Q: The target is a transthyretin/hydroxyisourate hydrolase domain-containing protein, with this sequence: MKLVVSVMDGTNGQPADGLSVRLEQFGLDGWRRIWKGITGEDGRSGCAVSPGEIDGFSRLTLETDRYFATLGLRPFYSHITVELSGGEPHDRQELSVVLTPHGYVVCGAG

The starting nanobody, numbered sequentially along its chain, is: QVQLVESGGGLVQVGGSLRLSCVVSGSIFSYSNVGWYRQAPGKRREMVADIDIDGDPRYAGSVKGRFTISRDNAKKTSYLQMNNVKPEDTGVYYCRLWSFDDYWGQGTQVTVSS

Folding the sequences together gives this model.
């Protein structure tokens, strides 16, 4: 299974290059980081997930404050976190995101 | 083509130290998370340690304080320093590199003798 995130910067119509993302899994001791990535020139980042690595809820966090700060913009949100449903071993995890400093759209695809 | 080559395995006495290396061919190393997993006979492969693209490490509870993972992006190499080894650390140690794709090495045997 793969988690893929594709991010468009709605302020300039370009892929969001250099956006840090992290994937966490909820466990007995709370949320634990299992992967961290950064979007490339195509606005994409992704992570291969082995079948036994995700058991339960996971969440994806986009570090939007740093991203917009490098553009000289002050975002309304410090970051954006999308909690993904767990428990299905064959879930495809693809997210399409459009960002502006004051809003965002997240669409799941699979 | 991405290849992962582990080295540094072998026989080590209880309480001793061993350093494993994973050399990666390909520029993708700097954009990937890298980790070490191990498998003892009759058991499932388990995470030992990993280190993300920012250099932030994570450890399994059974090795925390004894093992140290590191990465050298210039050499495209990850290291696992194993200190104060225990019989339970015996197994085949695999290097894993993951981003969009998931790559595994062939494994290197570590045997802890008393």
């Amino acid at each position: 299974m793969k988690l893929v995130v594709s991010v468009m910067d709605g302020t300039n119509g370009q892929p969001a290059d250099g956006l840090s993302v992290r994937l966490e899994q909820f466990g007995l001791d709370g949320w634990r980081r299992i992967w961290k990535g950064i979007t490339g020139e195509d606005g994409r980042s992704g992570c291969a997930v082995s079948p036994g690595e995700i058991d339960g809820f996971s969440r994806l966090t986009l570090e939007t404050d740093r991203y917009f700060a490098t553009l000289g913009l002050r975002p309304f949100y410090s970051h954006i976190t999308v909690e993904l449903s767990g428990g299905e071993p064959h879930d495809r995890q693809e997210l399409s995101v459009v960002l502006t400093p004051h809003g965002y759209v997240v669409c799941g695809a699979g | 083509q991405v290849q992962l080559v582990e080295s540094g395995g072998g026989l080590v006495q209880v309480g001793g130290s061993l350093r494993l290396s994973c050399v990666v061919s390909g520029s993708i190393f700097s954009y990937s998370n890298v980790g070490w997993y191990r498998q003892a006979p009759g058991k499932r492969r388990e995470m030992v340690a990993d280190i993300d693209i920012d250099g932030d490490p994570r450890y399994a509870g059974s090795v925390k304080g004894r093992f140290t993972i590191s990465r050298d992006n210039a050499k495209k190499t990850s290291y696992l320093q194993m200190n104060n080894v225990k019989p339970e650390d015996t197994g085949v140690y695999y290097c894993r590199l993951w981003s969009f794709d998931d790559y595994w090495g062939q494994g290197t045997q570590v045997t802890v003798s008393s």

A: All structures and binding outcomes here are computer predictions, not measurements.

Q: What does Ile53Pro do in the binder's CDR2?

A: Predicted affinity is far lower, so the starting design remains the running best. Ile53 rests against target Lys36, Gly37 and Ile38. Proline restricts the backbone and may distort this loop, but the variant has no reliable pose to confirm that.

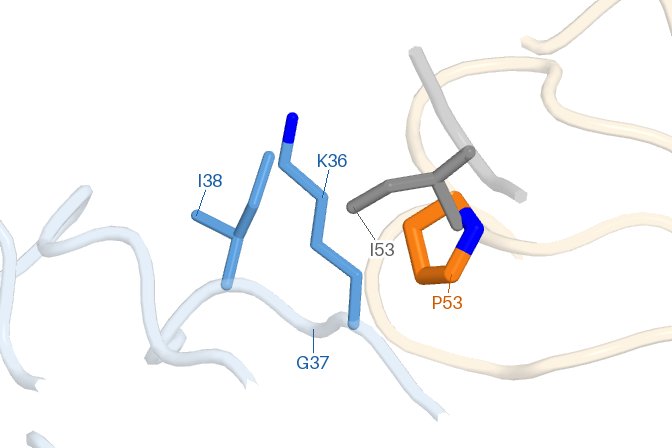
Ile53Pro beside target Lys36, Gly37 and Ile38, with the old side chain gray, the new one orange and target residues blue. Here and below, any dashes link polar atoms that lie close in one sampled model; only those that persist from model to model count as bonds in the text.

Q: What about Trp98Phe/Phe100Pro in CDR3?

A: The pair gives far lower predicted affinity and is dropped. Binder Trp98 only grazes the target, whereas Phe100 lies against target Val4 and Arg44 through Gly46, with its backbone hydrogen-bonded to Lys2 and Gly46. The variant cannot be placed confidently, and neither mutation can be blamed alone.

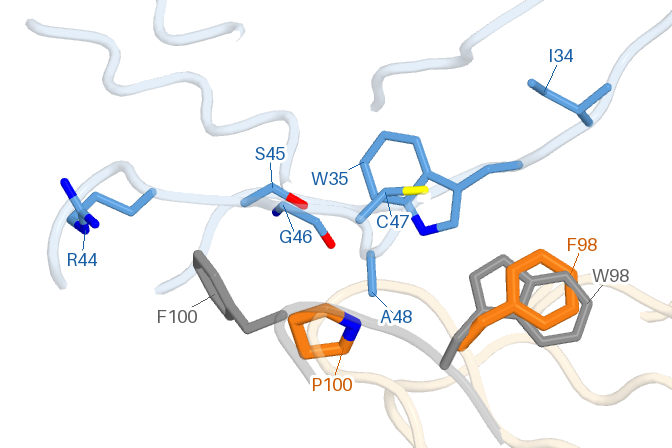
Trp98Phe/Phe100Pro laid onto the earlier pose, near target Ile34, Trp35 and Arg44 through Ala48.

Q: And Phe100Ala by itself?

A: Predicted affinity is again far lower, and the starting design stays. Alanine removes the aromatic ring, plausibly leaving the surface around target Val4 and Gly46 poorly covered. No dependable pose shows what replaces those contacts.

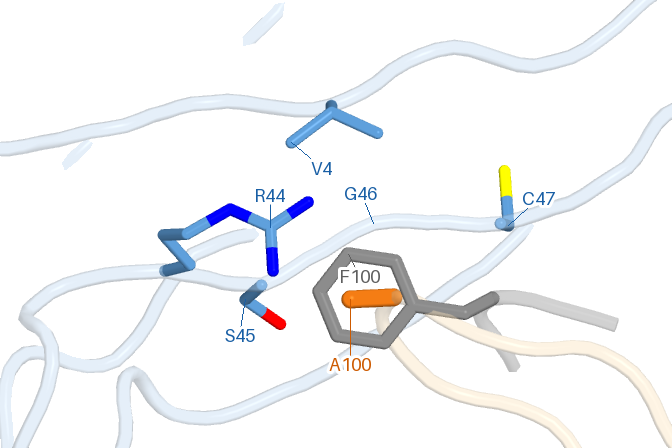
Phe100Ala with target Val4 and Arg44 through Cys47.

Q: How does Ser99Thr/Phe100Pro fare?

A: It has far higher predicted affinity and becomes the running best. Thr99 keeps serine's backbone hydrogen bond with target Ala48. Pro100 gives up phenylalanine's backbone bonds but sits against target Val4, Gly46 and Cys47. Elsewhere, binder Tyr31 gains a backbone bond with target Ile38 and contact with Ile38 and Thr39, while binder Asp52 and Asp56 lose their salt bridges to target Lys36.

Branched threonine and rigid proline may steady CDR3 in a shape that fits, though their shares cannot be separated. Proline also appears in the losing pair with Trp98Phe, so that loss does not rule it out at this position.

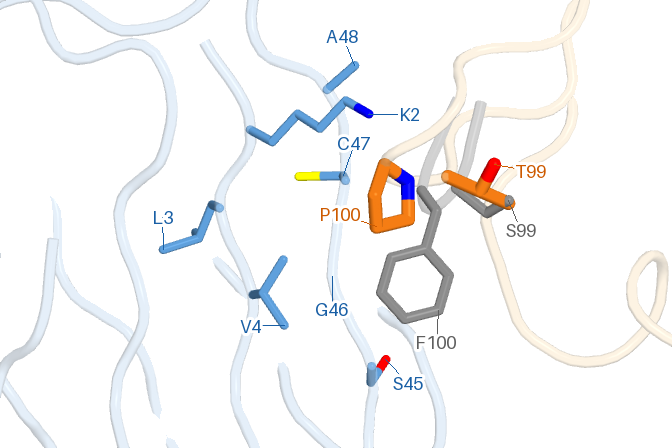
Ser99Thr/Phe100Pro near target Lys2, Val4, Gly46, Cys47 and Ala48.

Q: What happens with Asn33Gln in CDR1?

A: Predicted affinity is higher, and the mutation joins the running best. Like asparagine, glutamine touches target Trp35 and hydrogen-bonds to the backbone of Ile34 and Lys36. It also bonds to target Arg33, so its longer reach probably helps. Binder Arg58 gains a bond to that arginine's backbone, and binder Trp98 meets target Ile34. In exchange, binder Tyr31 loses its Ile38 backbone bond and Thr39 contact, and binder Ser32 its bond to target Trp35.

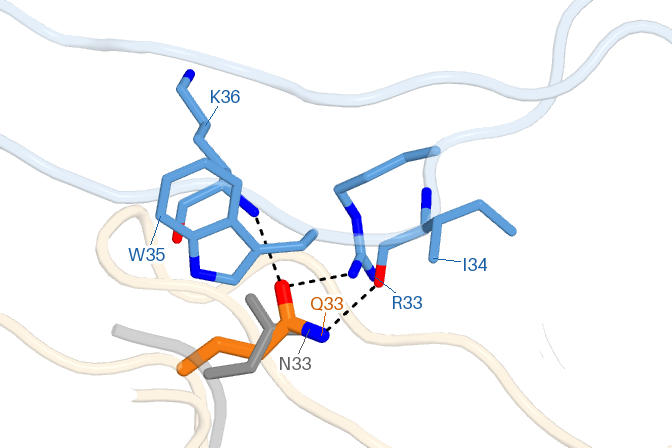
Asn33Gln with target Arg33, Ile34, Trp35 and Lys36.

Q: What comes of Asp52Trp in CDR2?

A: This step lowers predicted affinity, so Asp52 stays. The aspartate touches target Arg33 and Lys36 and forms a salt bridge with Arg33. Tryptophan loses that bridge and covers target Lys36, Gly37 and Ile38, which binder Ile53 stops touching. Binder Asp56 picks up salt bridges to both basic residues, apparently without making up the loss.

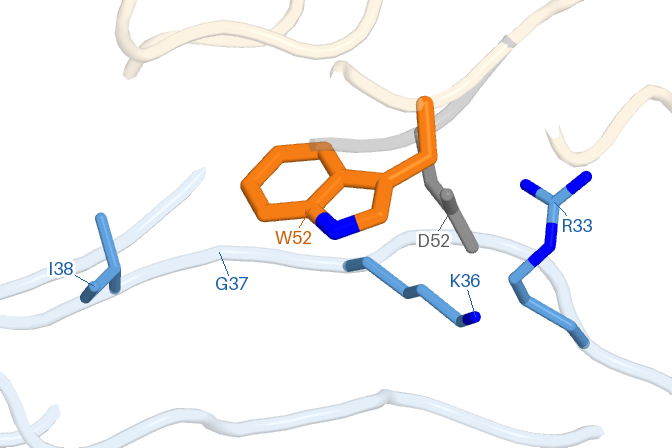
Asp52Trp beside target Arg33, Lys36, Gly37 and Ile38.

Q: And Arg58Tyr/Thr99Val, spanning CDR2 and CDR3?

A: Predicted affinity is much lower, and neither is kept. Binder Arg58 sits near the like charges of target Arg32 and Arg33, yet it hydrogen-bonds to the backbone of Arg33 and Ile34. Tyrosine may forfeit those bonds, while valine removes the hydroxyl from a residue whose backbone pairs with target Ala48. With two mutations and no trustworthy pose, the cause stays open.

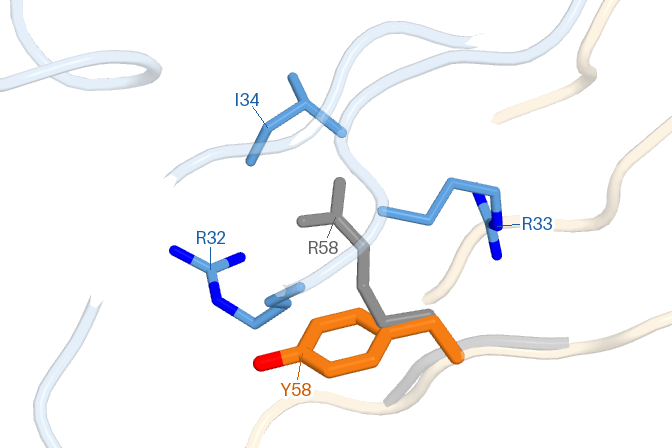
Arg58Tyr laid onto the earlier pose, near target Arg32, Arg33 and Ile34.

Q: What does Asp52Gly do?

A: It yields lower predicted affinity and is set aside. Glycine makes no lasting target contact, and binder Ile53 loses touch with target Lys36 and Gly37, although binder Asp56 again bridges to Arg33 and Lys36. Both a bulky and a minimal replacement lose ground, which suggests that aspartate's charge pairing with target Arg33 matters.

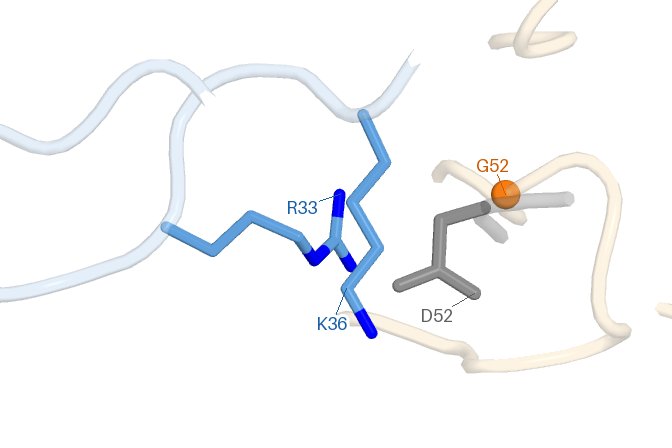
Asp52Gly with target Arg33 and Lys36.

Q: How about Ile53Leu?

A: Predicted affinity is about the same, so the running best stands. Leucine keeps contact with target Gly37 and Ile38 but not Lys36. Binder Arg58 also loses its bond to the target's Arg33 backbone, and binder Pro100 its contact with target Val4. These small rearrangements seem tolerable.

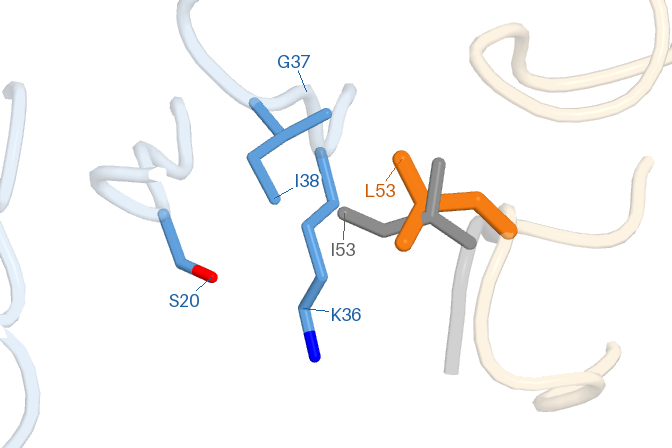
Ile53Leu near target Ser20, Lys36, Gly37 and Ile38.

Q: What is the effect of Asp101Glu in CDR3?

A: There is little change in predicted affinity, and Asp101 remains. It forms a salt bridge with target Lys2 in the starting design, but only brushes that residue in the running best. The longer glutamate finds no steady partner, so there is probably little at stake here.

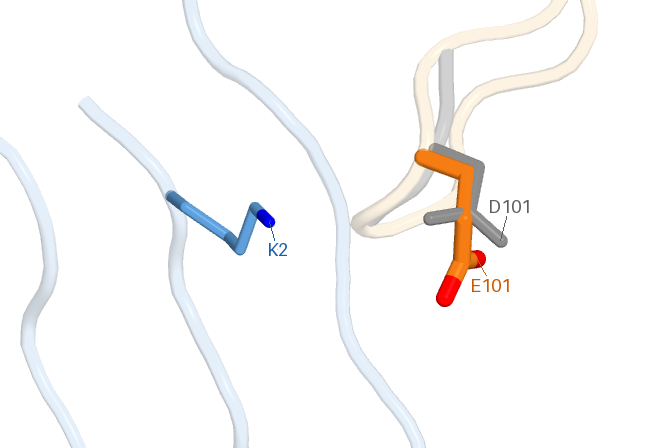
Asp101Glu beside target Lys2.

Q: Where does Gln33Met/Arg58Gln lead?

A: Predicted affinity stays roughly level, and the pair is not adopted. Methionine gives up the hydrogen bonds of binder Gln33 but lies against target Arg33 and Trp35. Gln58 touches target Arg33 and keeps the bond to its backbone, losing the one to Ile34 and shedding a positive charge. Less repulsion could offset fewer bonds, but this step does not isolate either effect.

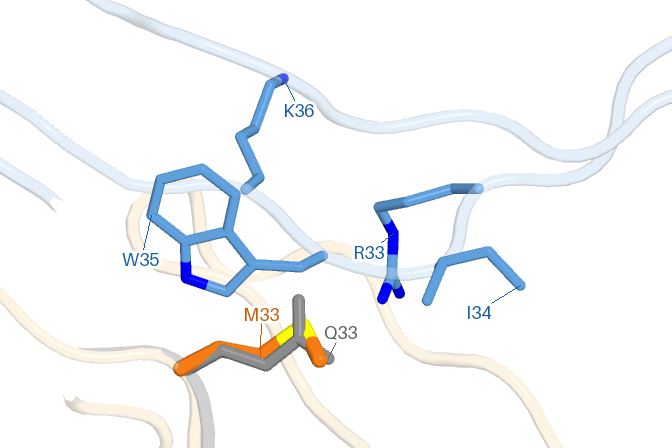
Gln33Met with target Arg33, Ile34, Trp35 and Lys36.

Q: And Pro57Ile in CDR2?

A: Predicted affinity is essentially unchanged, so Pro57 stays. Both side chains only skim target Arg33. Binder Arg58 gains contact with that arginine, with no evident benefit.

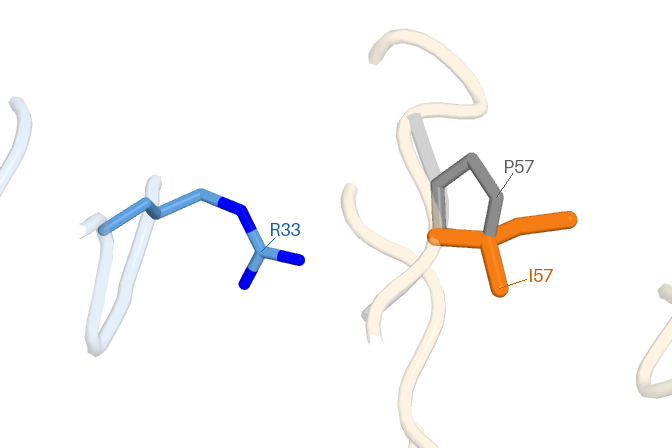
Pro57Ile near target Arg33.

Q: What about Asp52Leu/Asp102Glu?

A: Far lower predicted affinity results, and both are discarded. Leucine cannot make the salt bridge from binder Asp52 to target Arg33, which fits the other losses at that position. However, glutamate may also disturb CDR3 where Asp102 meets target Ala48. The variant's placement is too uncertain to tell.

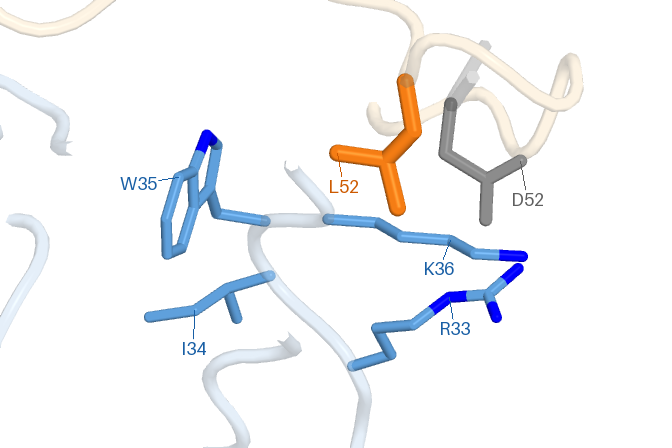
Asp52Leu with target Arg33 through Lys36.

Q: What does Ile53Pro do on the current running best?

A: Here predicted affinity is higher, and the mutation is carried forward. Proline covers target Lys36, Gly37 and Ile38 just as isoleucine does, while binder Tyr31 regains its backbone bond with target Ile38 and its contact with Thr39.

The same mutation is very costly in the starting design. With Gln33, Thr99 and Pro100 present, the binder may sit so that a stiffer CDR2 helps the neighboring CDR1 settle. A mutation's effect can reverse with its background.

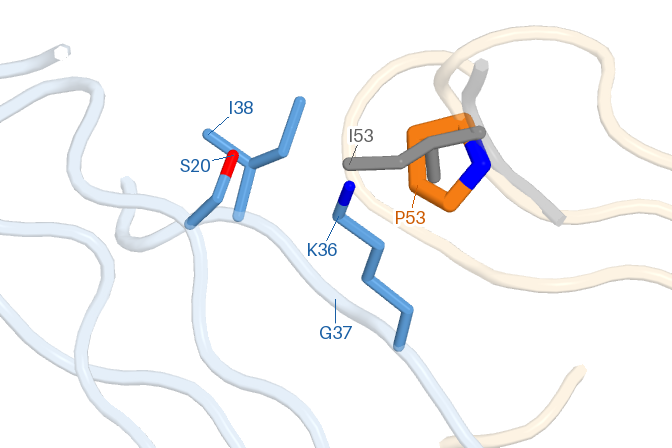
Ile53Pro beside target Ser20, Lys36, Gly37 and Ile38.

Q: How does Ser30Trp/Pro57Asp turn out?

A: Predicted affinity hardly moves, leaving the running best as it is. In CDR1, serine and tryptophan alike only graze target Ile38, and in CDR2, aspartate engages target Arg33 no more than proline does. Both positions seem too peripheral for the added bulk or charge to count.

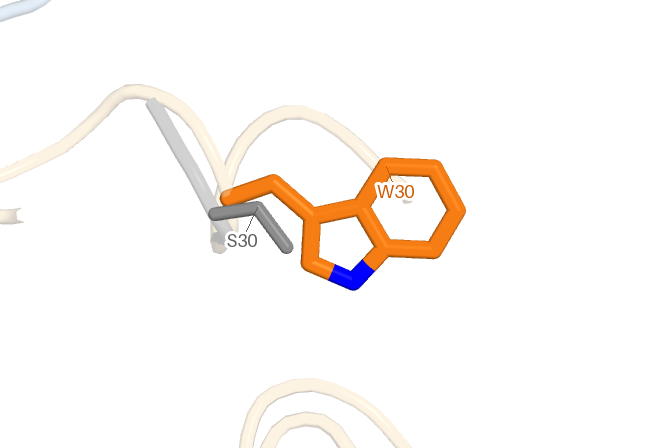
Ser30Trp, with no target residue close enough to be drawn.

Q: What happens with Tyr31Lys in CDR1?

A: It gives similar predicted affinity, and Tyr31 is retained. Lysine preserves the backbone bond with target Ile38 and the contacts with Ile38 and Gly40. It adds a salt bridge to target Asp17 and trades packing against Thr39 for a bond to its backbone. The cost of taking a charged group out of water may cancel those gains.

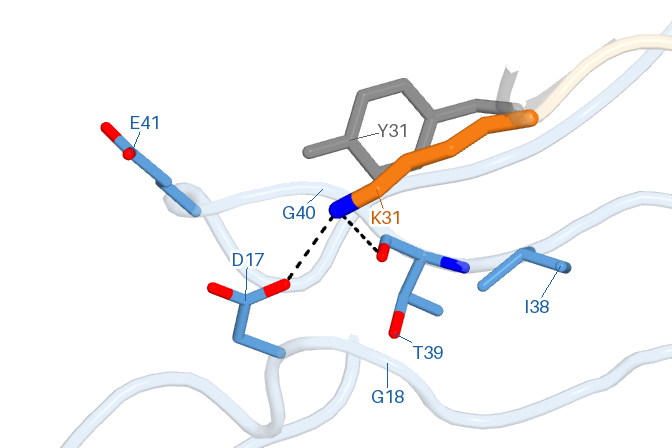
Tyr31Lys near target Asp17, Ile38, Thr39 and Gly40.

Q: And Thr99Phe in CDR3?

A: Predicted affinity is far lower, so Thr99 stays. Its backbone pairs with that of target Ala48, and a large ring may not fit where the chains come so close. That remains an inference, since no convincing pose emerges.

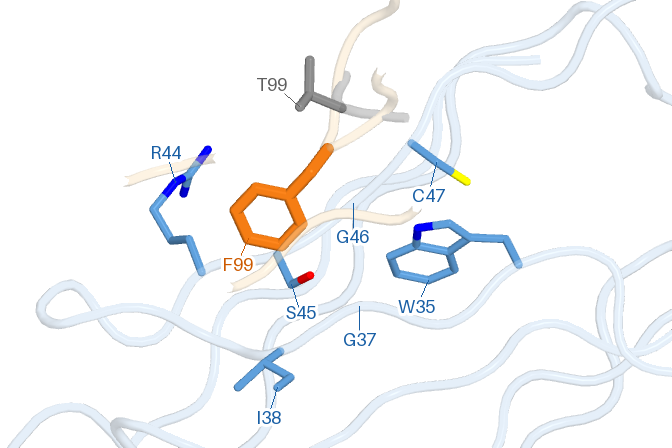
Thr99Phe laid onto the earlier pose, near target Trp35, Gly37, Ile38 and Arg44 through Cys47.

Q: Which design is best overall?

A: The one carrying Asn33Gln/Ile53Pro/Ser99Thr/Phe100Pro, with far higher predicted affinity than the start and a confidently modelled interface. Its sequence is: QVQLVESGGGLVQVGGSLRLSCVVSGSIFSYSQVGWYRQAPGKRREMVADIDPDGDPRYAGSVKGRFTISRDNAKKTSYLQMNNVKPEDTGVYYCRLWTPDDYWGQGTQVTVSS

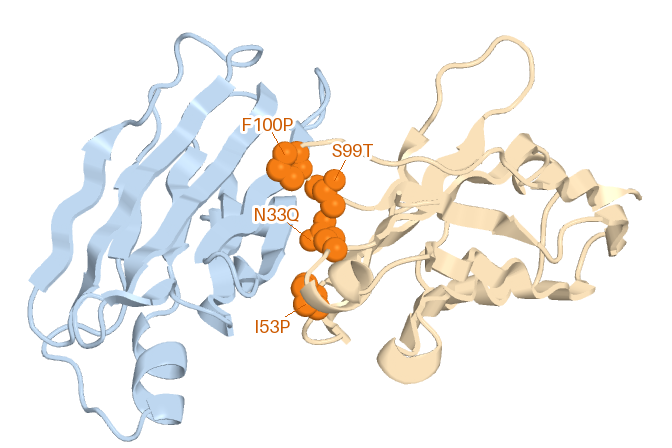
The whole final complex, with the target pale blue, the binder pale orange and side chains that differ from the start as orange spheres.

Q: What does this target want from a binder?

A: The predictions favor loops that hydrogen-bond to the backbone of the target's strands. Binder Tyr31, Gln33 and Arg58 do this along target Arg33 to Ile38, and binder Arg96 and Thr99 do it at target Ala48. Glutamine is preferred to asparagine at binder position 33, although methionine paired with Gln58 does about as well.

They also favor complementary charges. Binder Asp50 and Asp52 pair with target Arg33, binder Asp54 with target Lys36 and Arg66, and binder Arg96 with target Glu53, which also hydrogen-bonds to the binder's framework Tyr37. Of these, only Asp52 is probed by mutation.

For packing, the favored CDR3 combines a small Thr99 with Pro100 against target Lys2, Val4 and Gly46, while binder Trp98 lies against target Ile34, Trp35 and Cys47. Binder Pro53 suits target Lys36 to Ile38 with the other three mutations present, but not alone.

The predictions argue against removing the acid at binder position 52, placing a bulky ring at 99 or trimming Phe100 to alanine. The substitutions tried at 30, 31, 57 and 101 make little difference.